We began with a nanobody lying against the helices of a ferredoxin from Oxalobacteraceae, with all three CDRs in contact. Every structure and every effect on binding described here was computed, and none was measured.

The target sequence was: MQATQLRDRFNQVEQCIDNAAQMCEMSSDVPDRLRTCLTELEQESDHAIQAAEQGQAQEQIRQCVSKLEKIGDRAMQACSQSDYIDVQLQNAVRQARKAISSLKQQLH

The starting nanobody was: QLQLVESGGGLVQAGGSMRLSCAASRNIPLFNVGWHRQAPGKQRELVAKIRPWYIFYADSVKGRFTISRDNTKNTVYLQMNSLKVEDTAVYYCAAREYAIGPTYWGQGTQVTVSS

Co-folded model of the target and the binder:
Amino acid sequence: MQATQLRDRFNQVEQCIDNAAQMCEMSSDVPDRLRTCLTELEQESDHAIQAAEQGQAQEQIRQCVSKLEKIGDRAMQACSQSDYIDVQLQNAVRQARKAISSLKQQLH
Amino acid sequence: QLQLVESGGGLVQAGGSMRLSCAASRNIPLFNVGWHRQAPGKQRELVAKIRPWYIFYADSVKGRFTISRDNTKNTVYLQMNSLKVEDTAVYYCAAREYAIGPTYWGQGTQVTVSS
């Protein structure tokens, strides 16, 4: 994947994560574990963008995405383990996880 | 359209301090505001970013730089302490009004750190 394309894809992933975090902030009854996962996703997405901007090797980039994937999986689990999470928040988390998966496939 | 104007750059001795400001043209909450920098011959890099519930710092500036916001002035600040020659760059403010949407960029302010 070319550097410009990679940066654009990380920015797209960041927007999906930010959308989920915003939905979480607007919700009044969010499990702490989901809130923590979303904060971790924001942190790791910023690290990934920095790594891409600095032109780090493909292996470091794949490690960033693998970390995002693991956190995204935990966020999905937190959603499925709770019956009361707003559907808009659940959809936002699902979209963020989907964006991470799409990026991972493009990196192989 | 949202306009961002950076100020506060200039020449500073190594070990010194400087504060950058990014003023927004509208009195609205900015969702995602960041400072990026571009040194000569290098790619632009994220330095710090502030979200309503989370602040990010690049490892190279952590402990030395502090991002903050004053919503009453629609202004975001970057306080830079213990400056190094390696911090020399053009610093850009970037922001979004919403989690999804266009990113708006300022024109940049030069920071030069002399030894």
């Amino acid at each position: 994947m070319q550097a410009t394309q990679l940066r654009d894809r990380f920015n797209q992933v960041e927007q999906c994560i930010d959308n989920a975090a915003q939905m979480c902030e607007m919700s009044s009854d969010v499990p702490d574990r989901l809130r923590t996962c979303l904060t971790e996703l924001e942190q790791e997405s910023d690290h990934a963008i920095q790594a891409a901007e600095q032109g780090q090797a493909q292996e470091q980039i794949r490690q960033c995405v693998s970390k995002l994937e693991k956190i995204g999986d935990r966020a999905m689990q937190a959603c499925s383990q709770s019956d009361y999470i707003d559907v808009q928040l659940q959809n936002a988390v699902r979209q963020a996880r989907k964006a991470i998966s799409s990026l991972k496939q493009q990196l192989h | 359209q949202l306009q961002l104007v950076e100020s506060g750059g200039g020449l500073v001795q190594a070990g010194g301090s400087m504060r950058l400001s990014c003023a927004a043209s509208r009195n609205i909450p900015l969702f995602n505001v960041g400072w990026h920098r571009q040194a000569p011959g290098k790619q632009r890099e994220l330095v710090a970013k502030i979200r309503p519930w989370y602040i990010f710092y690049a490892d190279s500036v952590k402990g030395r730089f502090t991002i903050s916001r004053d919503n009453t002035k629609n202004t975001v600040y970057l306080q830079m302490n213990s400056l190094k020659v390696e911090d020399t760059a053009v610093y850009y403010c970037a922001a979004r009004e919403y989690a999804i949407g266009p990113t708006y960029w300022g024109q940049g302010t030069q920071v030069t750190v002399s030894s």

Residues were numbered sequentially along each chain, without an antibody scheme. The target presented an acidic surface built around Glu14, Asp18, Glu42 and Asp46, which the binder met with salt bridges from Lys49 and Arg51 in CDR2 and Arg96 in CDR3. In CDR1, Phe31 rested against target Asp18 and Gln22, and Asn32 hydrogen-bonded to the same aspartate. Around this centre lay the binder's CDR2 aromatics, Trp53, Tyr54 and Phe56, and its CDR3 residues Ala99 and Ile100. Each trial was compared with the working design, meaning the best variant up to that point.

Trial 1 made the replacement A99Y in CDR3, and it ranked lower. The alanine had nestled against target Asp18, Asn19 and Gln22. Tyrosine gained a hydrogen bond to Gln22 but left the other residues, and binder Ile100 lost touch with target Gln15. The ring was probably too large to sit where the methyl group had, and alanine stayed.

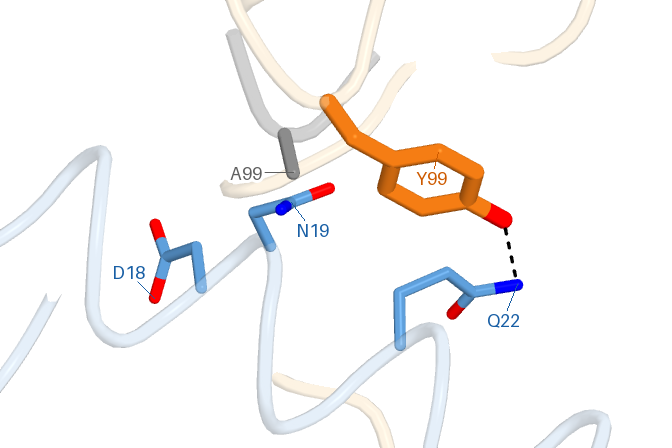
A99Y is shown beside target Asp18, Asn19 and Gln22, with the old side chain in gray, the new one in orange and the target's residues in blue. Here and below, any dashes link polar atoms that lie close in one sampled model; the description keeps to bonds found in a majority of the models.

In trial 2, W53K in CDR2 was expected to enhance affinity. Tryptophan had lain across target Ala21, Glu25 and Glu42, whereas lysine touched only Glu25, and binder Lys49 now also leaned on target Asp46. A positive side chain plausibly suited these acidic neighbours better than an indole, although this model showed no salt bridge from it. Lys53 entered the working design.

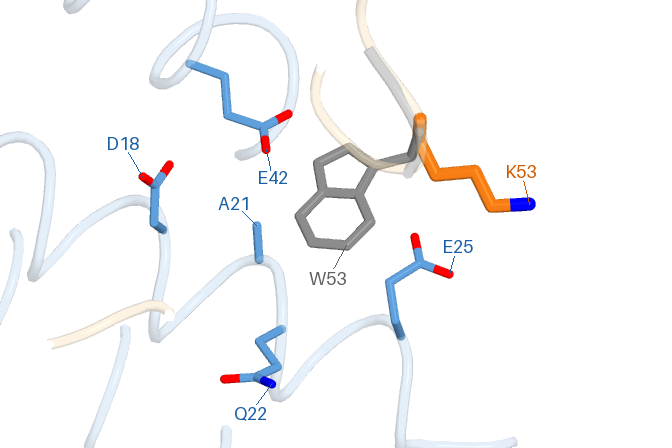
W53K is shown with target Ala21, Glu25 and Glu42 among its neighbours.

Trial 3, G101A in CDR3, was expected to hurt. The glycine backbone had hydrogen-bonded to target Gln15, while alanine made no lasting contact. Farther away, binder Arg51 traded its salt bridges to target Glu14 and Asp46 for one to Glu25. The loop may have needed a backbone shape or close approach that glycine allows, and glycine was kept.

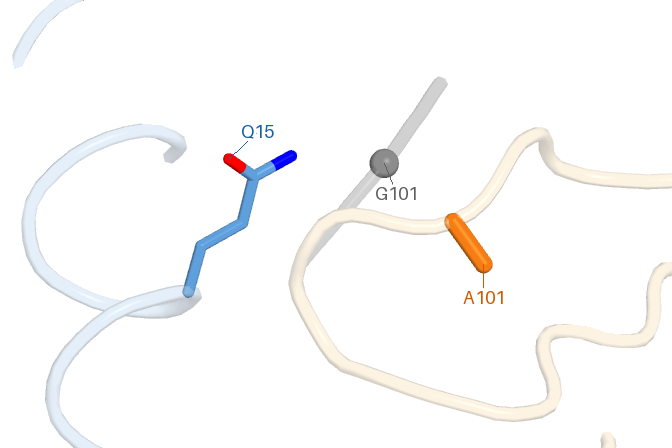
G101A is shown next to target Gln15.

With F56E in CDR2, trial 4 ranked far lower. Phenylalanine had covered target Asp46, His47 and Gln50. The variant could not be placed reliably on the target, so there were no new contacts to read. A likely reason was that it removed a broad packing surface and put a negative charge beside target Asp46. Phe56 remained.

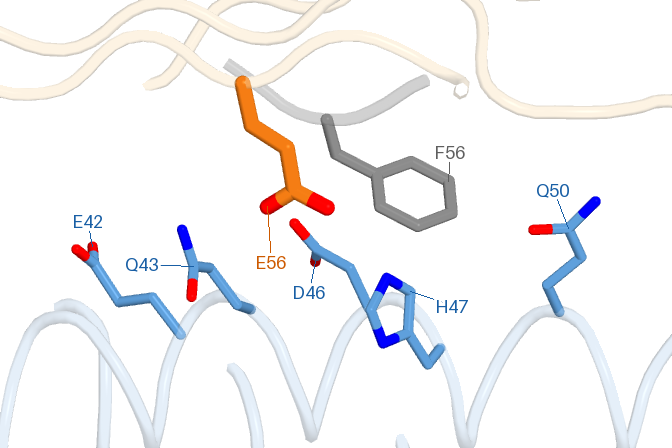
F56E is shown near target Asp46, His47 and Gln50.

Trial 5 combined replacements in CDR1 and CDR2, V33P/A58N, and ranked far higher. Ala58 had only grazed target Gln50, and asparagine reached it with a hydrogen bond. Binder Tyr54 also gained hydrogen bonds to the backbone of target Glu42 and Gln43. Position 33 made no steady contact before or after, though proline might have stiffened the loop. The credit could not be divided between the replacements, and both were carried forward.

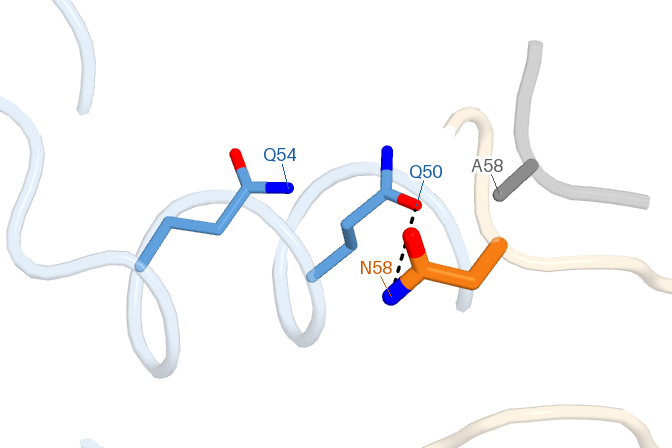
A58N is shown with target Gln50 and Gln54.

Trial 6 shortened a CDR3 side chain with I100V, and the ranking was essentially unchanged. Isoleucine had touched target Gln15 and Asn19, and valine held on to Asn19 alone. A smaller branched hydrophobic residue seemed adequate here, but it offered no advantage, so the working design kept Ile100.

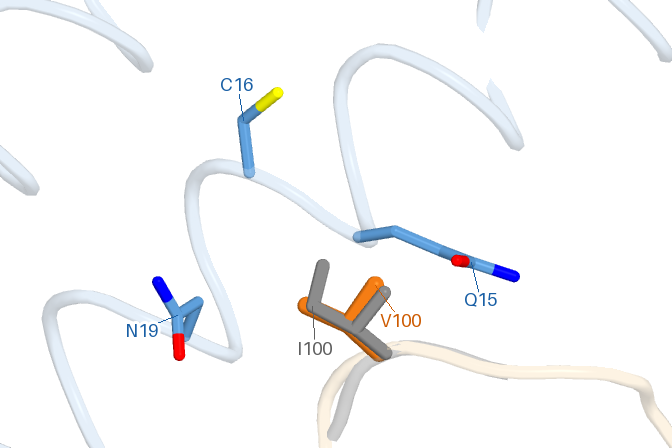
I100V is shown beside target Gln15, Cys16 and Asn19.

Y54T in CDR2, the subject of trial 7, was expected to help. Tyrosine had lain against target Glu42 and Gln43, hydrogen-bonding to their backbone and to Asp46. Threonine still touched Gln43 and bonded to Glu42 through both its backbone and its hydroxyl.

The neighbours shifted as well. Binder Asn32 gained a hydrogen bond to target Glu14. Binder Arg51 gave up its salt bridges to target Glu14 and Glu42, instead settling against Glu14 and bonding to its backbone. The smaller polar residue may have let the loop seat more comfortably, and Thr54 joined the working design.

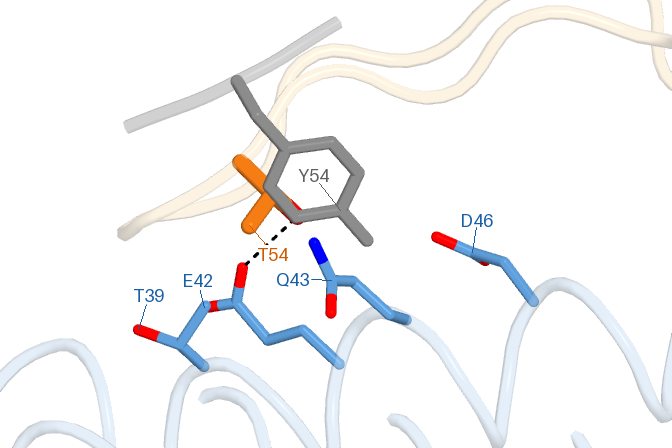
Y54T is shown among target Thr39, Glu42, Gln43 and Asp46.

Trial 8 paired CDR2 and CDR3 replacements in K53R/I100N, which was expected to reduce affinity. By now binder Lys53 lay among target Ala21, Arg35, Leu38, Thr39 and Glu42 and formed a salt bridge with Glu25. Arginine kept that bridge and added hydrogen bonds, but brought its charge close to target Arg35. Meanwhile, binder Asn100 merely brushed target Gln15 and lost Asn19. Either repulsion or lost packing could have been responsible, and neither replacement was kept.

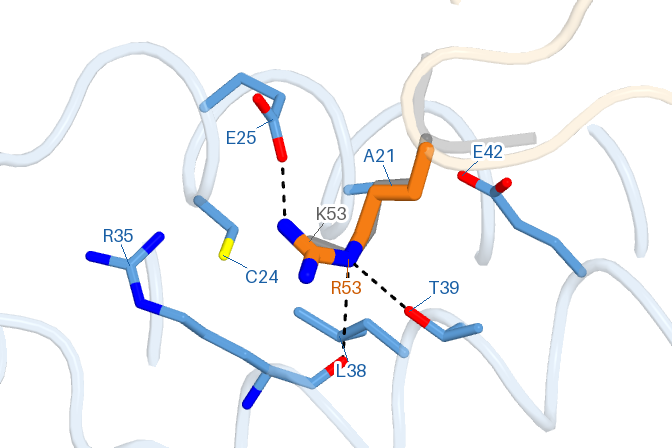
K53R is shown with surrounding target residues, including Glu25, Arg35, Thr39 and Glu42.

Trial 9, R51K/A99V, again spanned CDR2 and CDR3, and it ranked far lower. Lysine reproduced much of what arginine had done, with salt bridges to target Asp18 and Asp46, a hydrogen bond to Ser45 and an added bridge to Glu14. Valine touched target Asp18 and Asn19 just as alanine had. Elsewhere, hydrogen bonds disappeared from binder Asn32 to target Glu14 and from binder Asn58 to target Gln50. The contacts at the replaced positions did not explain so large a drop, and the pair was set aside.

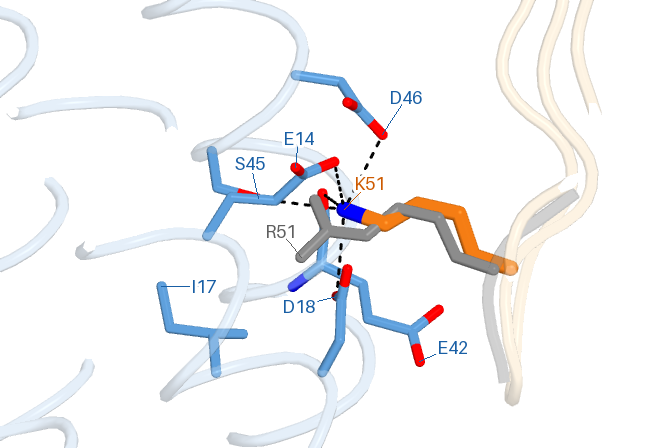
R51K is shown amid target Glu14, Asp18, Glu42, Ser45 and Asp46.

In trial 10, the adjacent CDR2 replacements P52H/K53E were expected to hurt greatly. Proline had fitted against target Asp18, Ala21 and Gln22, of which histidine retained only Ala21. Glutamate lost the lysine's packing and its salt bridge to target Glu25, leaving just a backbone hydrogen bond to Glu42. Reversing a charge on this acidic surface was a plausible cause, though the loss of proline could also have mattered. The working design stayed as it was.

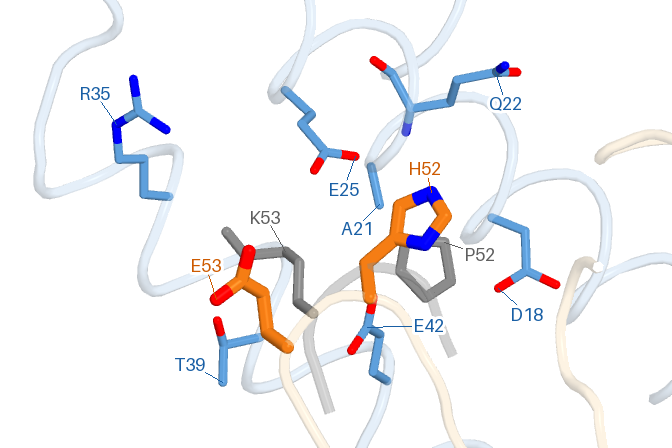
P52H/K53E is shown near target Asp18, Ala21, Gln22, Glu25 and Glu42.

Trial 11 introduced G101I in CDR3 and ranked far lower. The backbone hydrogen bond to target Gln15 vanished, with isoleucine making only glancing contact, and neighbouring binder Ile100 came away from Gln15 too. Since alanine had been costly and isoleucine more so, this position appeared to tolerate side chains poorly, especially bulky ones. Glycine again remained.

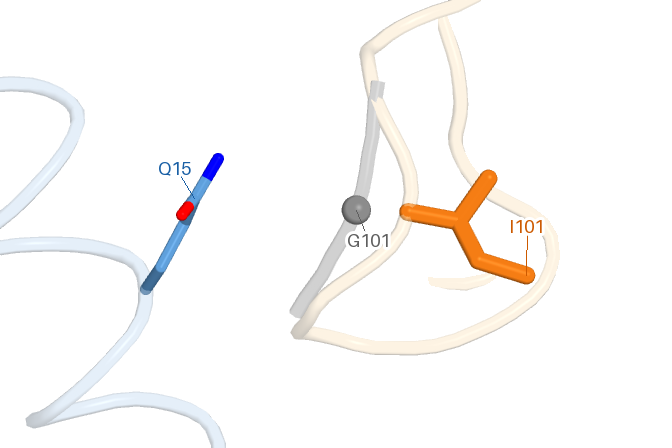
G101I is shown alongside target Gln15.

For trial 12, K49Y in CDR2, predicted affinity was about the same. Lysine had formed salt bridges with target Glu14 and Asp46, and tyrosine engaged the same residues through hydrogen bonds and packing. In the framework, binder Leu46 lost its backbone bond to target Glu53, while binder Arg44 moved clear of the like-charged target Arg7. A positive charge thus seemed dispensable at position 49, although with no gain the working design retained lysine.

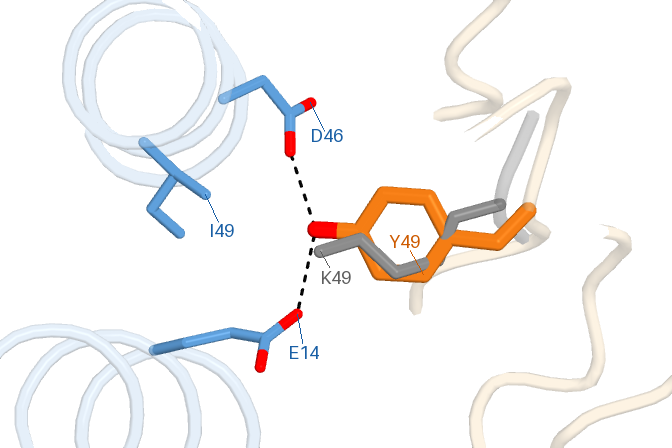
K49Y is shown with target Glu14, Asp46 and Ile49.

At the same position, K49G in trial 13 was expected to reduce affinity sharply. Glycine had no side chain to offer target Glu14 and Asp46, and the prediction gave no trustworthy arrangement of the complex. Taken with the tyrosine result, this suggested that the position needed a side chain long and polar enough to engage those carboxylates. Lys49 stayed.

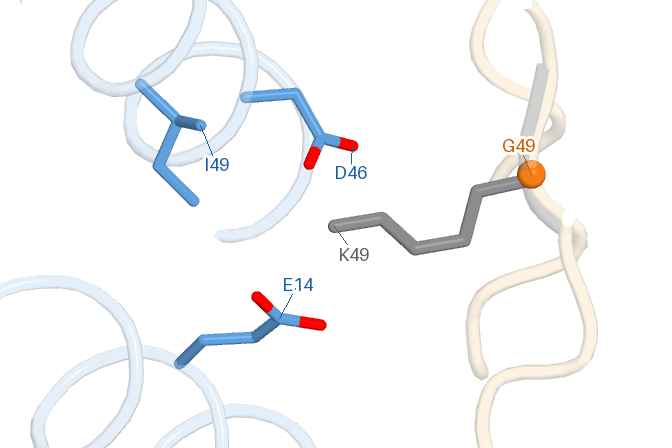
K49G is shown laid onto the earlier design's pose, near target Glu14, Asp46 and Ile49.

Trial 14 placed R96Q in CDR3, and the variant ranked far lower. Arginine had paired with target Glu14 and Asp18 while resting on Gln15. The shorter, neutral glutamine only skimmed Gln15, and binder Lys49 also lost its bridge to target Asp46. Charge and reach probably both counted at this acidic spot, and Arg96 was retained.

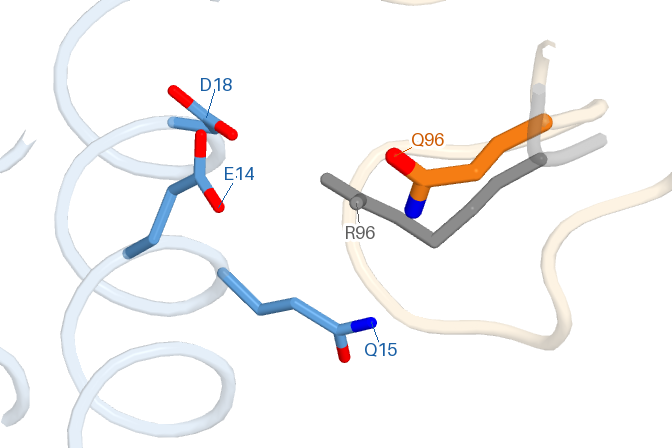
R96Q is shown facing target Glu14, Gln15 and Asp18.

R51K/N58A, both in CDR2, made up trial 15 and ranked lower. Lysine made the same contacts as in trial 9. Alanine gave up the hydrogen bond to target Gln50, and binder Asp59, in the adjoining framework, lost its bonds to that glutamine as well. This fitted a role for Asn58 in securing that edge of the interface, but R51K was never tested alone and its share remained unknown. Neither was adopted.

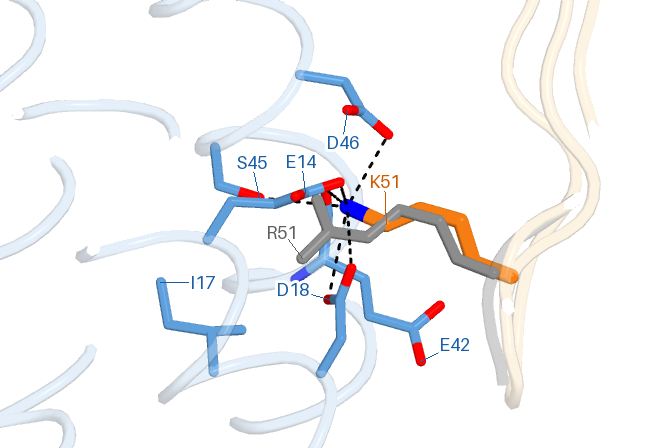
R51K is shown with target Glu14, Ile17, Asp18, Glu42, Ser45 and Asp46.

Trial 16 removed a CDR3 side chain with I100G, which was expected to hurt badly. Isoleucine's packing against target Gln15 and Asn19 dwindled to a faint touch on Gln15, and binder Ala99 also parted from target Asn19. Because valine had been tolerated, the loop seemed to need some nonpolar bulk here, and glycine may also have loosened it. Ile100 was kept.

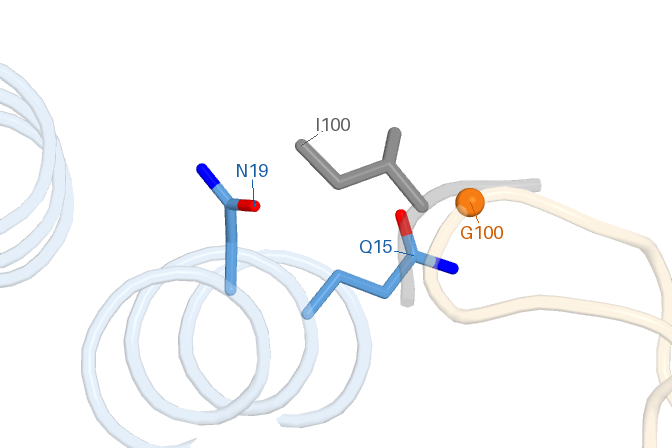
I100G is shown beside target Gln15 and Asn19.

In trial 17, N32Q/I100K in CDR1 and CDR3 ranked lower. Asparagine had hydrogen-bonded to target Glu14 and Asp18, whereas the longer glutamine held only Asp18. Lysine lay against target Gln15 and Cys16, leaving Asn19, which both isoleucine and valine had touched. Either loss might have accounted for the result, and the pair was not carried forward.

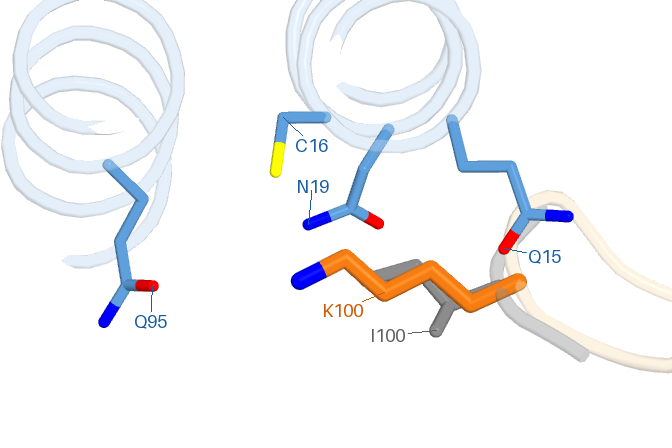
I100K is shown near target Gln15, Cys16, Asn19 and Gln95.

The best design overall was therefore the working design from trial 7, which carried V33P/W53K/Y54T/A58N. It ranked far higher than the start, and its interface was predicted with confidence.

Its sequence was: QLQLVESGGGLVQAGGSMRLSCAASRNIPLFNPGWHRQAPGKQRELVAKIRPKTIFYNDSVKGRFTISRDNTKNTVYLQMNSLKVEDTAVYYCAAREYAIGPTYWGQGTQVTVSS

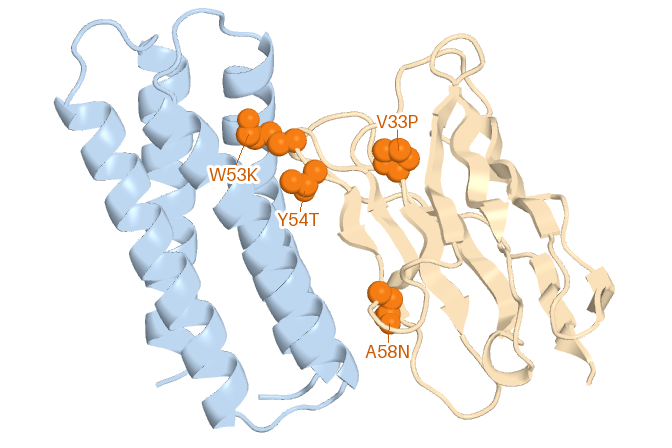
The whole final complex is shown with the target in pale blue, the binder in pale orange and the side chains that differ from the start as orange spheres.

So what did this target want from a binder? At the centre, the predictions favored long side chains able to engage target Glu14, Asp18 and Asp46. On the binder, that meant arginine at 96 and either lysine or tyrosine at 49. Arg51 and Asn32 completed that network and were the safer choices, although alternatives were tried only in pairs. Along the rest of CDR2, the predictions favored lysine at 53 near target Glu25, a small hydrogen-bonding threonine at 54 beside target Glu42, and phenylalanine at 56 over target Asp46 and Gln50. Binder Asn58, reaching that same glutamine, was favored in company with Pro33.

In CDR3, the preference was for a close fit against the target helix bearing Gln15 and Asn19: a small alanine at 99, a branched hydrophobic residue at 100 and glycine at 101. The predictions argued against acidic replacements in CDR2, at 56 and probably at 53, against cutting 49 or 100 down to glycine, against giving up the arginine at 96, and against adding bulk at 99 or 101.